# Reshaping a minibinder against tubulin-specific chaperone A

The target is tubulin-specific chaperone A from Saccharomycetales: MVSTIQIKSNALQRLLKDKKLYKEELREHEDTVADLQGKLKIDESNEELQYTLKNAIKIKDETQRLILNVNGKVREVLQDLKEYVGSHPGESSDAIKKLIIEADKEARL

The starting design is a 70-residue minibinder: SLREAVAELRRIPPSAIPPSESSVAKLTEIFRAASKSGNAHFRKDAMELVIRKLKALGEDVSELEGELNQ

Here is the predicted structure of the unmutated complex.
């Protein structure tokens, strides 16, 4: 049987992992866009390159939107966990406290 | 289509993919299909996406990373 505090903790950990992975993906898309922009400066009339850059920007923007959505959920679940811990202080462990500290830093980003 | 499958895969959160042999098999099929694409940007992007999803499932992706970097 999984406790209420562990259910909330697991949900928060899952969201933090999702956000971390999306942020890694975003950095790769940003690098791709920068690379294509550099190539286009040298070959300005290359229509295939223009189309490729447009699609890369679209993927980057979509990834940014996914990060915003996940971060909103992180804030909601983090607040819910904090409220639960505040009303059930004897249930909080060192692991839960470390998780809240980590999530609090991440939510501010 | 492969392009549609890749787009749908990108929208699925990493934690929402079941850690099962079926999921790994389907992801590997997408990787292999993408590797045959003649469009270099799409090929690299789709292969990288699949590698990220497999890593999230805890799979060893070193062989696939080697193929990507060729």
């Amino acid at each position: 049987m999984v406790s209420t505090i562990q259910i909330k903790s697991n949900a928060l950990q899952r969201l933090l992992k999702d956000k971390k992975l999306y942020k890694e993906e975003l950095r790769e898309h940003e690098d791709t866009v920068a690379d294509l922009q550099g190539k286009l400066k040298i070959d300005e009339s290359n229509e295939e390159l223009q189309y490729t850059l447009k699609n890369a920007i679209k993927i980057k923007d979509e990834t940014q939107r996914l990060i915003l959505n996940v971060n909103g959920k992180v804030r909601e679940v983090l607040q819910d966990l904090k409220e639960y811990v505040g009303s059930h202080p004897g249930e909080s462990s060192d692991a839960i406290k470390k998780l809240i500290i980590e999530a609090d830093k991440e939510a501010r980003l | 289509s492969l392009r549609e499958a890749v787009a749908e895969l990108r929208r699925i959160p990493p934690s929402a993919i079941p850690p099962s042999e079926s999921s790994v098999a389907k992801l590997t099929e997408i990787f292999r299909a993408a590797s045959k694409s003649g469009n270099a940007h799409f090929r690299k992007d789709a292969m990288e996406l699949v590698i990220r999803k497999l890593k999230a499932l805890g799979e060893d992706v070193s062989e696939l990373e080697g193929e990507l970097n060729q």

The site lies along the target's helices. It mixes acidic residues (D18, E24, E25, E28, E62) with basic ones (R14, K17) and side chains that offer packing surface (L21, Y22, T52, I59, L66).

Every structure and binding change here is a computational prediction, unconfirmed by measurement. Each variant makes replacements in the best binder so far, called the incumbent.

## 1. I12L, P13L and S15G

I12L, P13L and S15G: keep or toss?

Result: Toss; predicted binding worsens.

All three sit in a binder loop, which losing a proline and gaining a glycine may loosen. Neither the start nor this variant can be placed reliably on the target, so contacts offer no explanation.

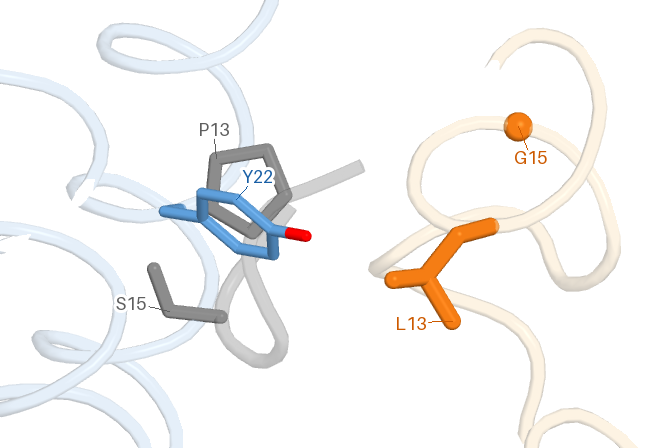
S15G and P13L near target Y22, with the old binder laid onto the new pose, old side chains gray, new ones orange and target residues blue. Each close-up shows one of several predicted models, with close polar atoms joined by dashes; a bond that most other predictions lack is treated as absent in the text.

## 2. H41V

Does H41V push affinity up or down?

Result: Down, the prediction says.

Valine puts a small, branched hydrocarbon in place of a polar ring in the binder's third helix. The binding mode remains uncertain, leaving the cause open.

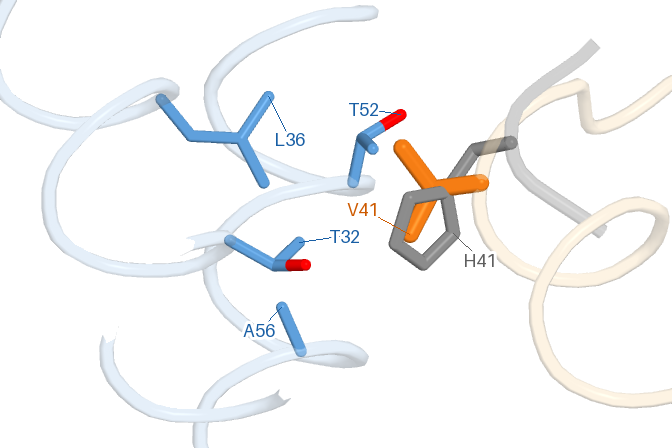
H41V with target T32, L36, T52 and A56.

## 3. D45Q, E48R and A56N

Gain, loss or no change from D45Q, E48R and A56N?

Result: A predicted gain, and this variant becomes the incumbent.

The binder now adopts a defined pose, with light contacts from all three replacements in helix 3. Q45 grazes target H29, T32 and I59, R48 brushes target E28, and N56 just reaches target L21. Removing two negative charges and adding a positive one plausibly suits this acidic surface, though no single replacement can take the credit.

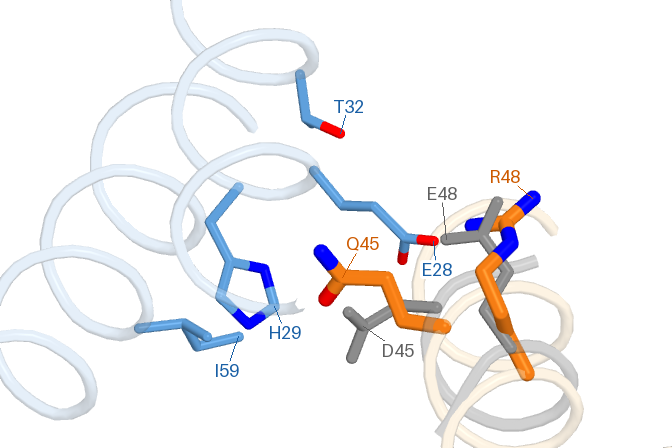
D45Q and E48R with target E28, H29, T32 and I59.

## 4. R11A

Would the R11A variant bind less well than the incumbent?

Result: Yes, it is predicted to bind far less well.

R11, in the binder's first helix, lies against target E62 and forms a salt bridge with it, and also makes a backbone hydrogen bond to target Y22. Alanine probably lacks the reach to serve this patch, and the pose becomes uncertain.

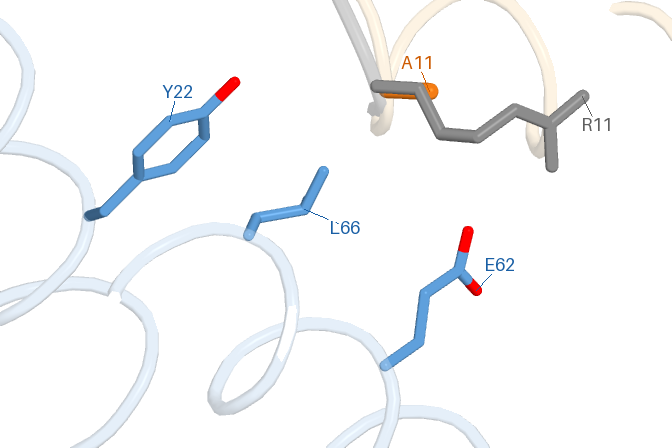
R11A with target Y22, E62 and L66.

## 5. S15G

S15G alone: keep or toss?

Result: Toss; modelled binding worsens sharply.

The binder's loop residue S15 rests against target R14 and hydrogen-bonds to target D18 through both backbone and side chain. Glycine removes the hydroxyl and frees the backbone, either of which could explain why no clear pose remains.

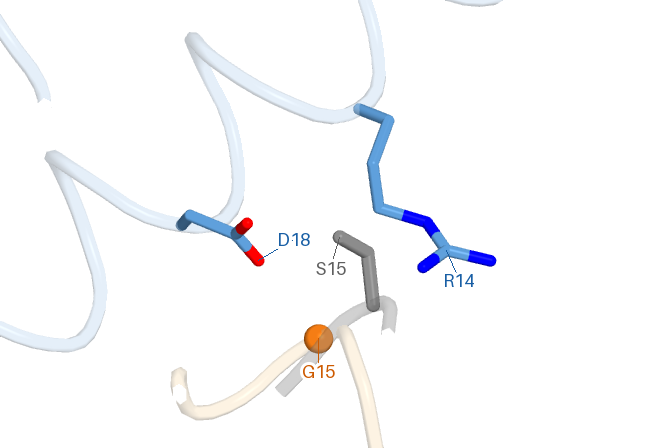
S15G with target R14 and D18.

## 6. R10M

Which way does R10M move affinity, up or down?

Result: Down, as computed.

R10 in binder helix 1 leans on target I59. Methionine might seem a natural partner for isoleucine, yet the variant has no dependable placement. Arginine's charge may help near an acidic target, but the contacts do not establish that.

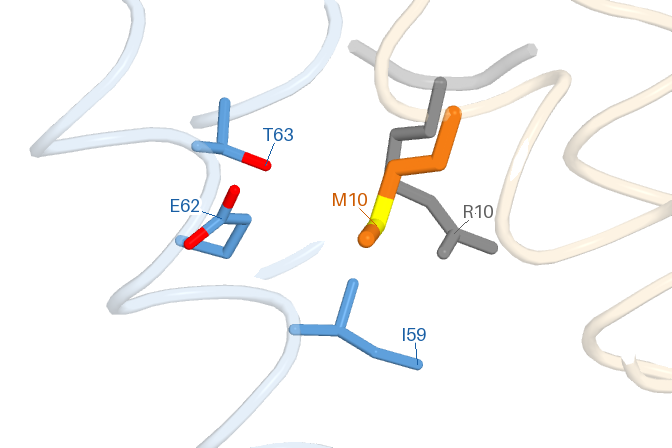
R10M with target I59, E62 and T63.

## 7. S15Q

Gain, loss or no change from S15Q?

Result: A large predicted loss.

Serine's contacts with target R14 and D18 give way to an unresolved pose. Glutamine can form hydrogen bonds but is considerably longer. Together with the glycine result, this suggests that the loop needs a donor held close to its backbone.

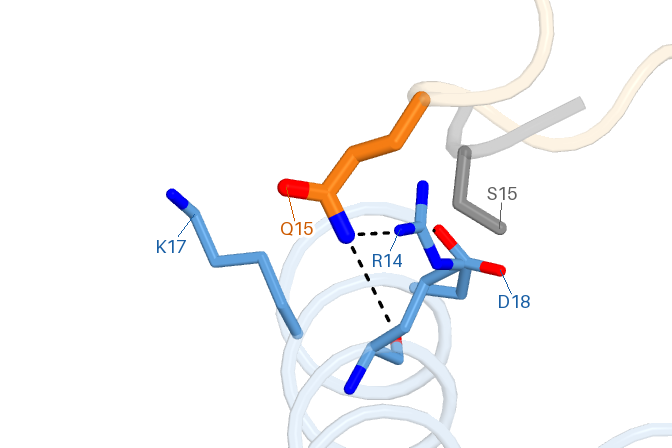
S15Q with target R14, K17 and D18.

## 8. P14A, S23T and L49F

Would a variant with P14A, S23T and L49F bind less well than the incumbent?

Result: Yes, far less well in the prediction.

In the incumbent, loop residue P14 nestles against target D18 and L21. S23 in helix 2 has no consistent target contact, and L49 in helix 3 only skims target E25. The variant finds no convincing pose. Losing proline's packing and stiffness is a plausible cause, but the other replacements could contribute.

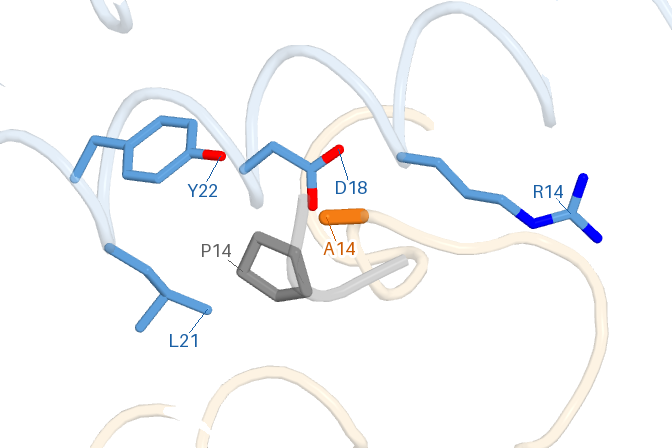
P14A with target R14, D18, L21 and Y22, the variant laid onto the earlier design's pose.

## 9. R10W, R11Y and P13S

R10W, R11Y and P13S: keep or toss?

Result: Toss; expected binding is much worse.

Bulky aromatics displace the arginines that meet target I59 and E62, while the loop loses a proline that lightly touches target D18 and Y22. No reliable pose emerges, and the effects of charge, bulk and flexibility cannot be separated.

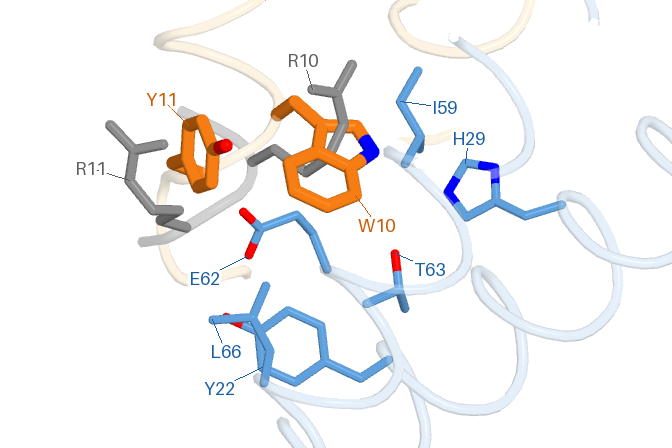
R10W and R11Y with target Y22, H29, I59, E62, T63 and L66.

## 10. R11Y, P14T and R48K

Would you expect R11Y, P14T and R48K to push affinity up or down?

Result: Predicted affinity goes far down.

R48K preserves the positive charge near target E28. The other replacements remove the arginine paired with target E62 and the proline seated on target D18 and L21. They seem likelier causes, though the variant's pose is too uncertain to tell.

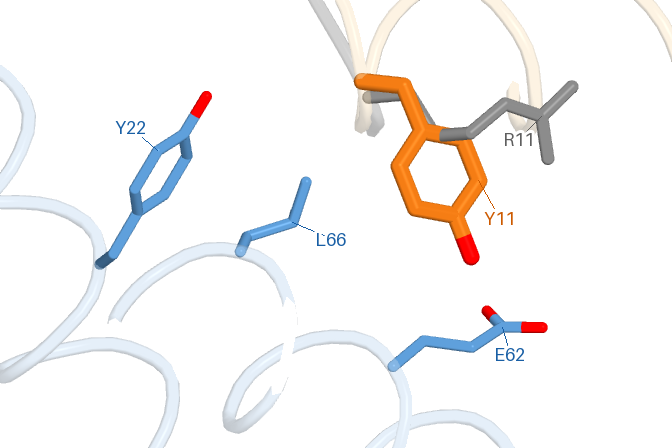
R11Y with target Y22, E62 and L66.

## 11. H41V

Gain, loss or no change from H41V on the present incumbent?

Result: A large predicted gain, making this the new incumbent.

Valine sits against target T52, as histidine does. The contact changes lie elsewhere: binder R52 gains packing with target E24 and binder N56 with target L21, while binder R11 loses its backbone hydrogen bond to target Y22. The smaller side chain may let helix 3 settle more closely.

The same replacement is unfavorable in variant 2, so its benefit apparently depends on the helix 3 replacements from variant 3.

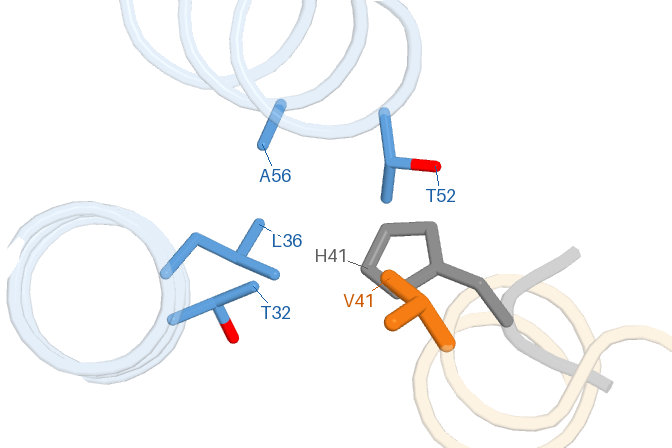
H41V with target T32, L36, T52 and A56.

## 12. V41A

Would the V41A variant bind less well than the incumbent?

Result: Yes, its computed binding is far weaker.

Alanine still meets target T52, but distant contacts disappear: binder R11's packing with target E62, binder R52's with target E24, and binder N56's hydrogen bond to target K17. Smaller is not always better, and valine may supply just enough bulk to seat the helix.

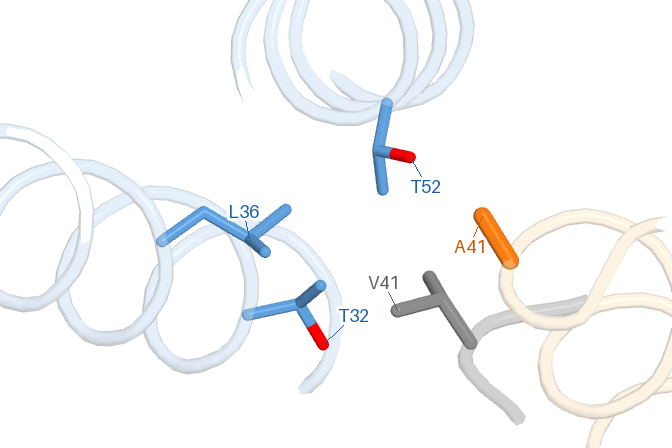
V41A with target T32, L36 and T52.

## 13. K53R

K53R: keep or toss?

Result: Keep; predicted binding improves greatly, and this variant takes over as incumbent.

Lysine at this helix 3 position hardly reaches target E25, whereas arginine forms a salt bridge with it. Both are positive, so the advantage probably comes from arginine's longer reach and its flat guanidinium group, which pairs well with a carboxylate.

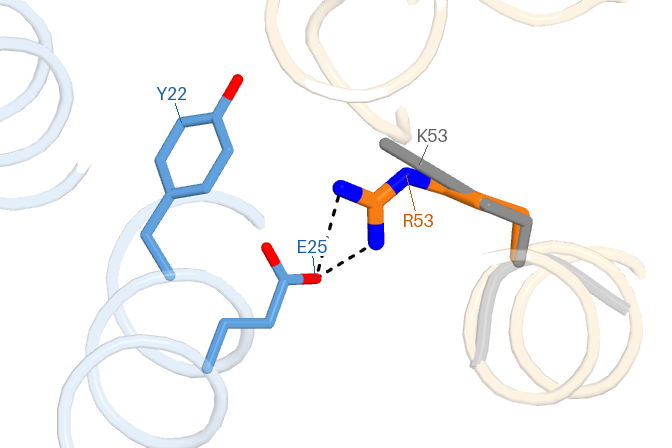
K53R with target Y22 and E25.

## 14. S15E, Q45V and R52H

Do S15E, Q45V and R52H send affinity up or down?

Result: Steeply down, according to the prediction.

The incumbent's R52, in helix 3, forms salt bridges with target E24 and E28 and lies against target E25. Histidine is shorter and mostly neutral. S15E also puts an acid beside target D18, and Q45V alters a residue with only glancing contacts. Poorer charge matching could explain why the pose becomes unclear, but no replacement is isolated here.

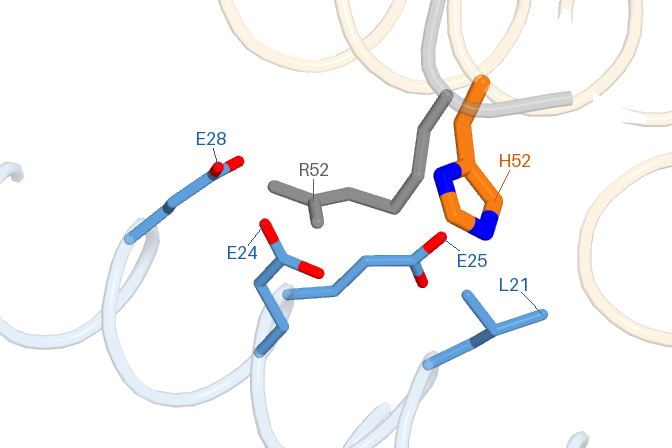
R52H with target L21, E24, E25 and E28.

## 15. R11Q

Gain, loss or no change from R11Q?

Result: Essentially no predicted change, so the incumbent keeps R11.

Glutamine gives up the salt bridge and close packing with target E62, and only brushes target Y22, E62 and L66. That bridge therefore looks dispensable in this design. Alanine's poor showing in variant 4 may mean that a long polar side chain matters more than charge, although that comparison uses an earlier incumbent.

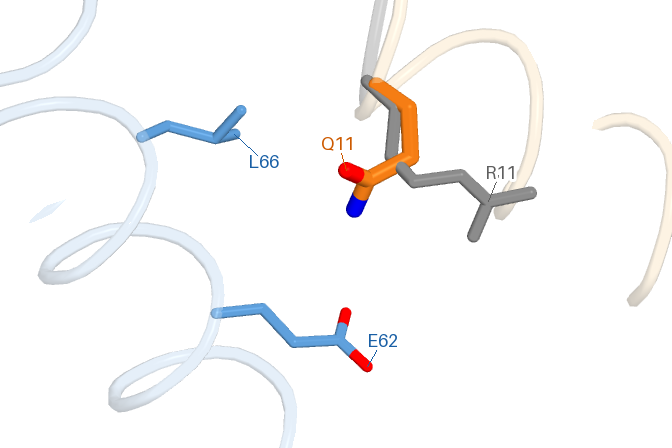
R11Q with target E62 and L66.

## 16. P13W

Would the P13W variant bind less well than the incumbent?

Result: Yes, it is expected to bind far less well.

The loop's P13 makes only faint contact with target D18 and Y22. Tryptophan instead lies against target H29 and I59 in a shifted pose. Binder L2 and V6 gain packing with target Y51, and binder P19 with target L21. However, binder R11 loses its packing and salt bridge with target E62, and binder P14 its packing with target D18. The new contacts apparently fail to compensate for the rearrangement.

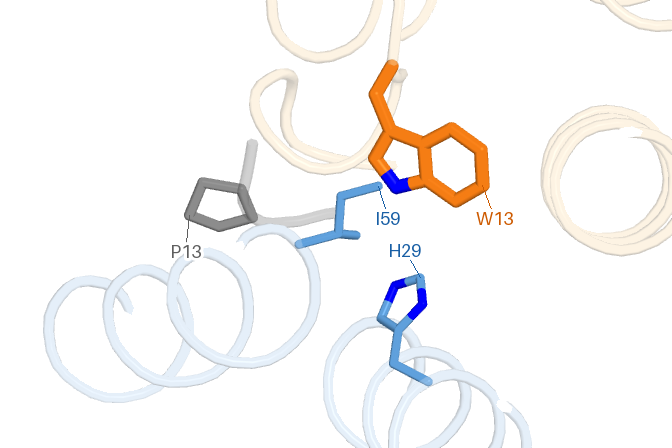
P13W with target H29 and I59, the old binder laid onto the new pose.

## 17. R10H, P14V and R52M

R10H, P14V and R52M: keep or toss?

Result: Toss; modelled binding falls sharply.

These replacements disturb binder R10 at target I59, binder P14 at target D18, L21 and Y22, and binder R52 at target E24, E25 and E28. Methionine cannot form arginine's salt bridges, but with three simultaneous changes and no trustworthy pose, the loss cannot be apportioned.

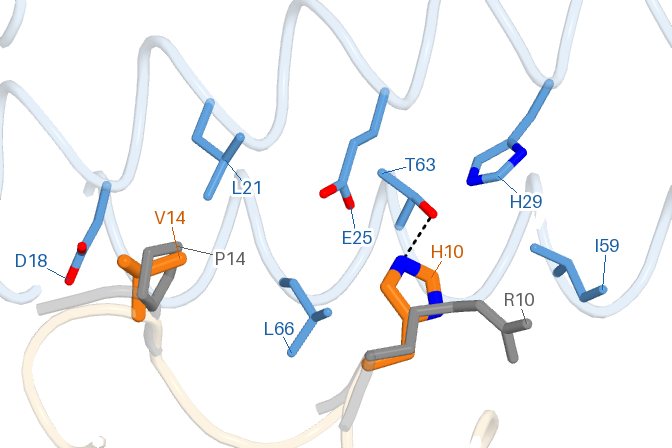
R10H and P14V with target D18, L21, E25, H29, I59, T63 and L66.

## What this target wants from a binder

The best design is variant 13, which carries H41V, D45Q, E48R, K53R and A56N. It has a confidently modelled interface and is predicted to bind far better than the start.

Its sequence is: SLREAVAELRRIPPSAIPPSESSVAKLTEIFRAASKSGNAVFRKQAMRLVIRRLKNLGEDVSELEGELNQ

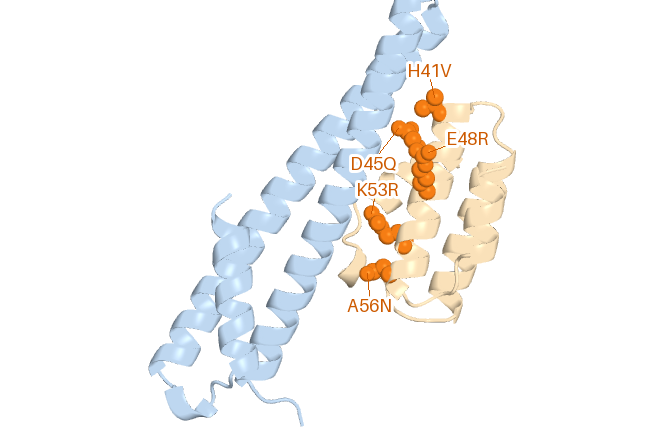
The whole final complex, with the target pale blue, the binder pale orange and side chains that differ from the start as orange spheres.

The predictions favor a positively charged binder helix 3 facing the target's acidic patch: R52 pairs with target E24 and E28, and R53, which outperforms lysine, pairs with target E25. On the same helix, N56 hydrogen-bonds to target K17 and rests on target L21. Once Q45, R48 and N56 are present, binder position 41 prefers valine to histidine or alanine against target T52.

In the binder loop, they favor compact side chains: P14 against target D18, L21 and Y22, and S15 beside target R14 with its hydroxyl bonded to target D18. In helix 1, arginine is preferred to methionine at position 10, beside target I59, while position 11 accepts arginine or glutamine near target E62. The case for binder P14, R52 and N56 rests on contacts and combined replacements, so it is less direct.

The predictions argue against glycine or glutamine at binder position 15, alanine at 11 or 41, and tryptophan at 13. More tentatively, they discourage placing acidic side chains opposite the target's own acids.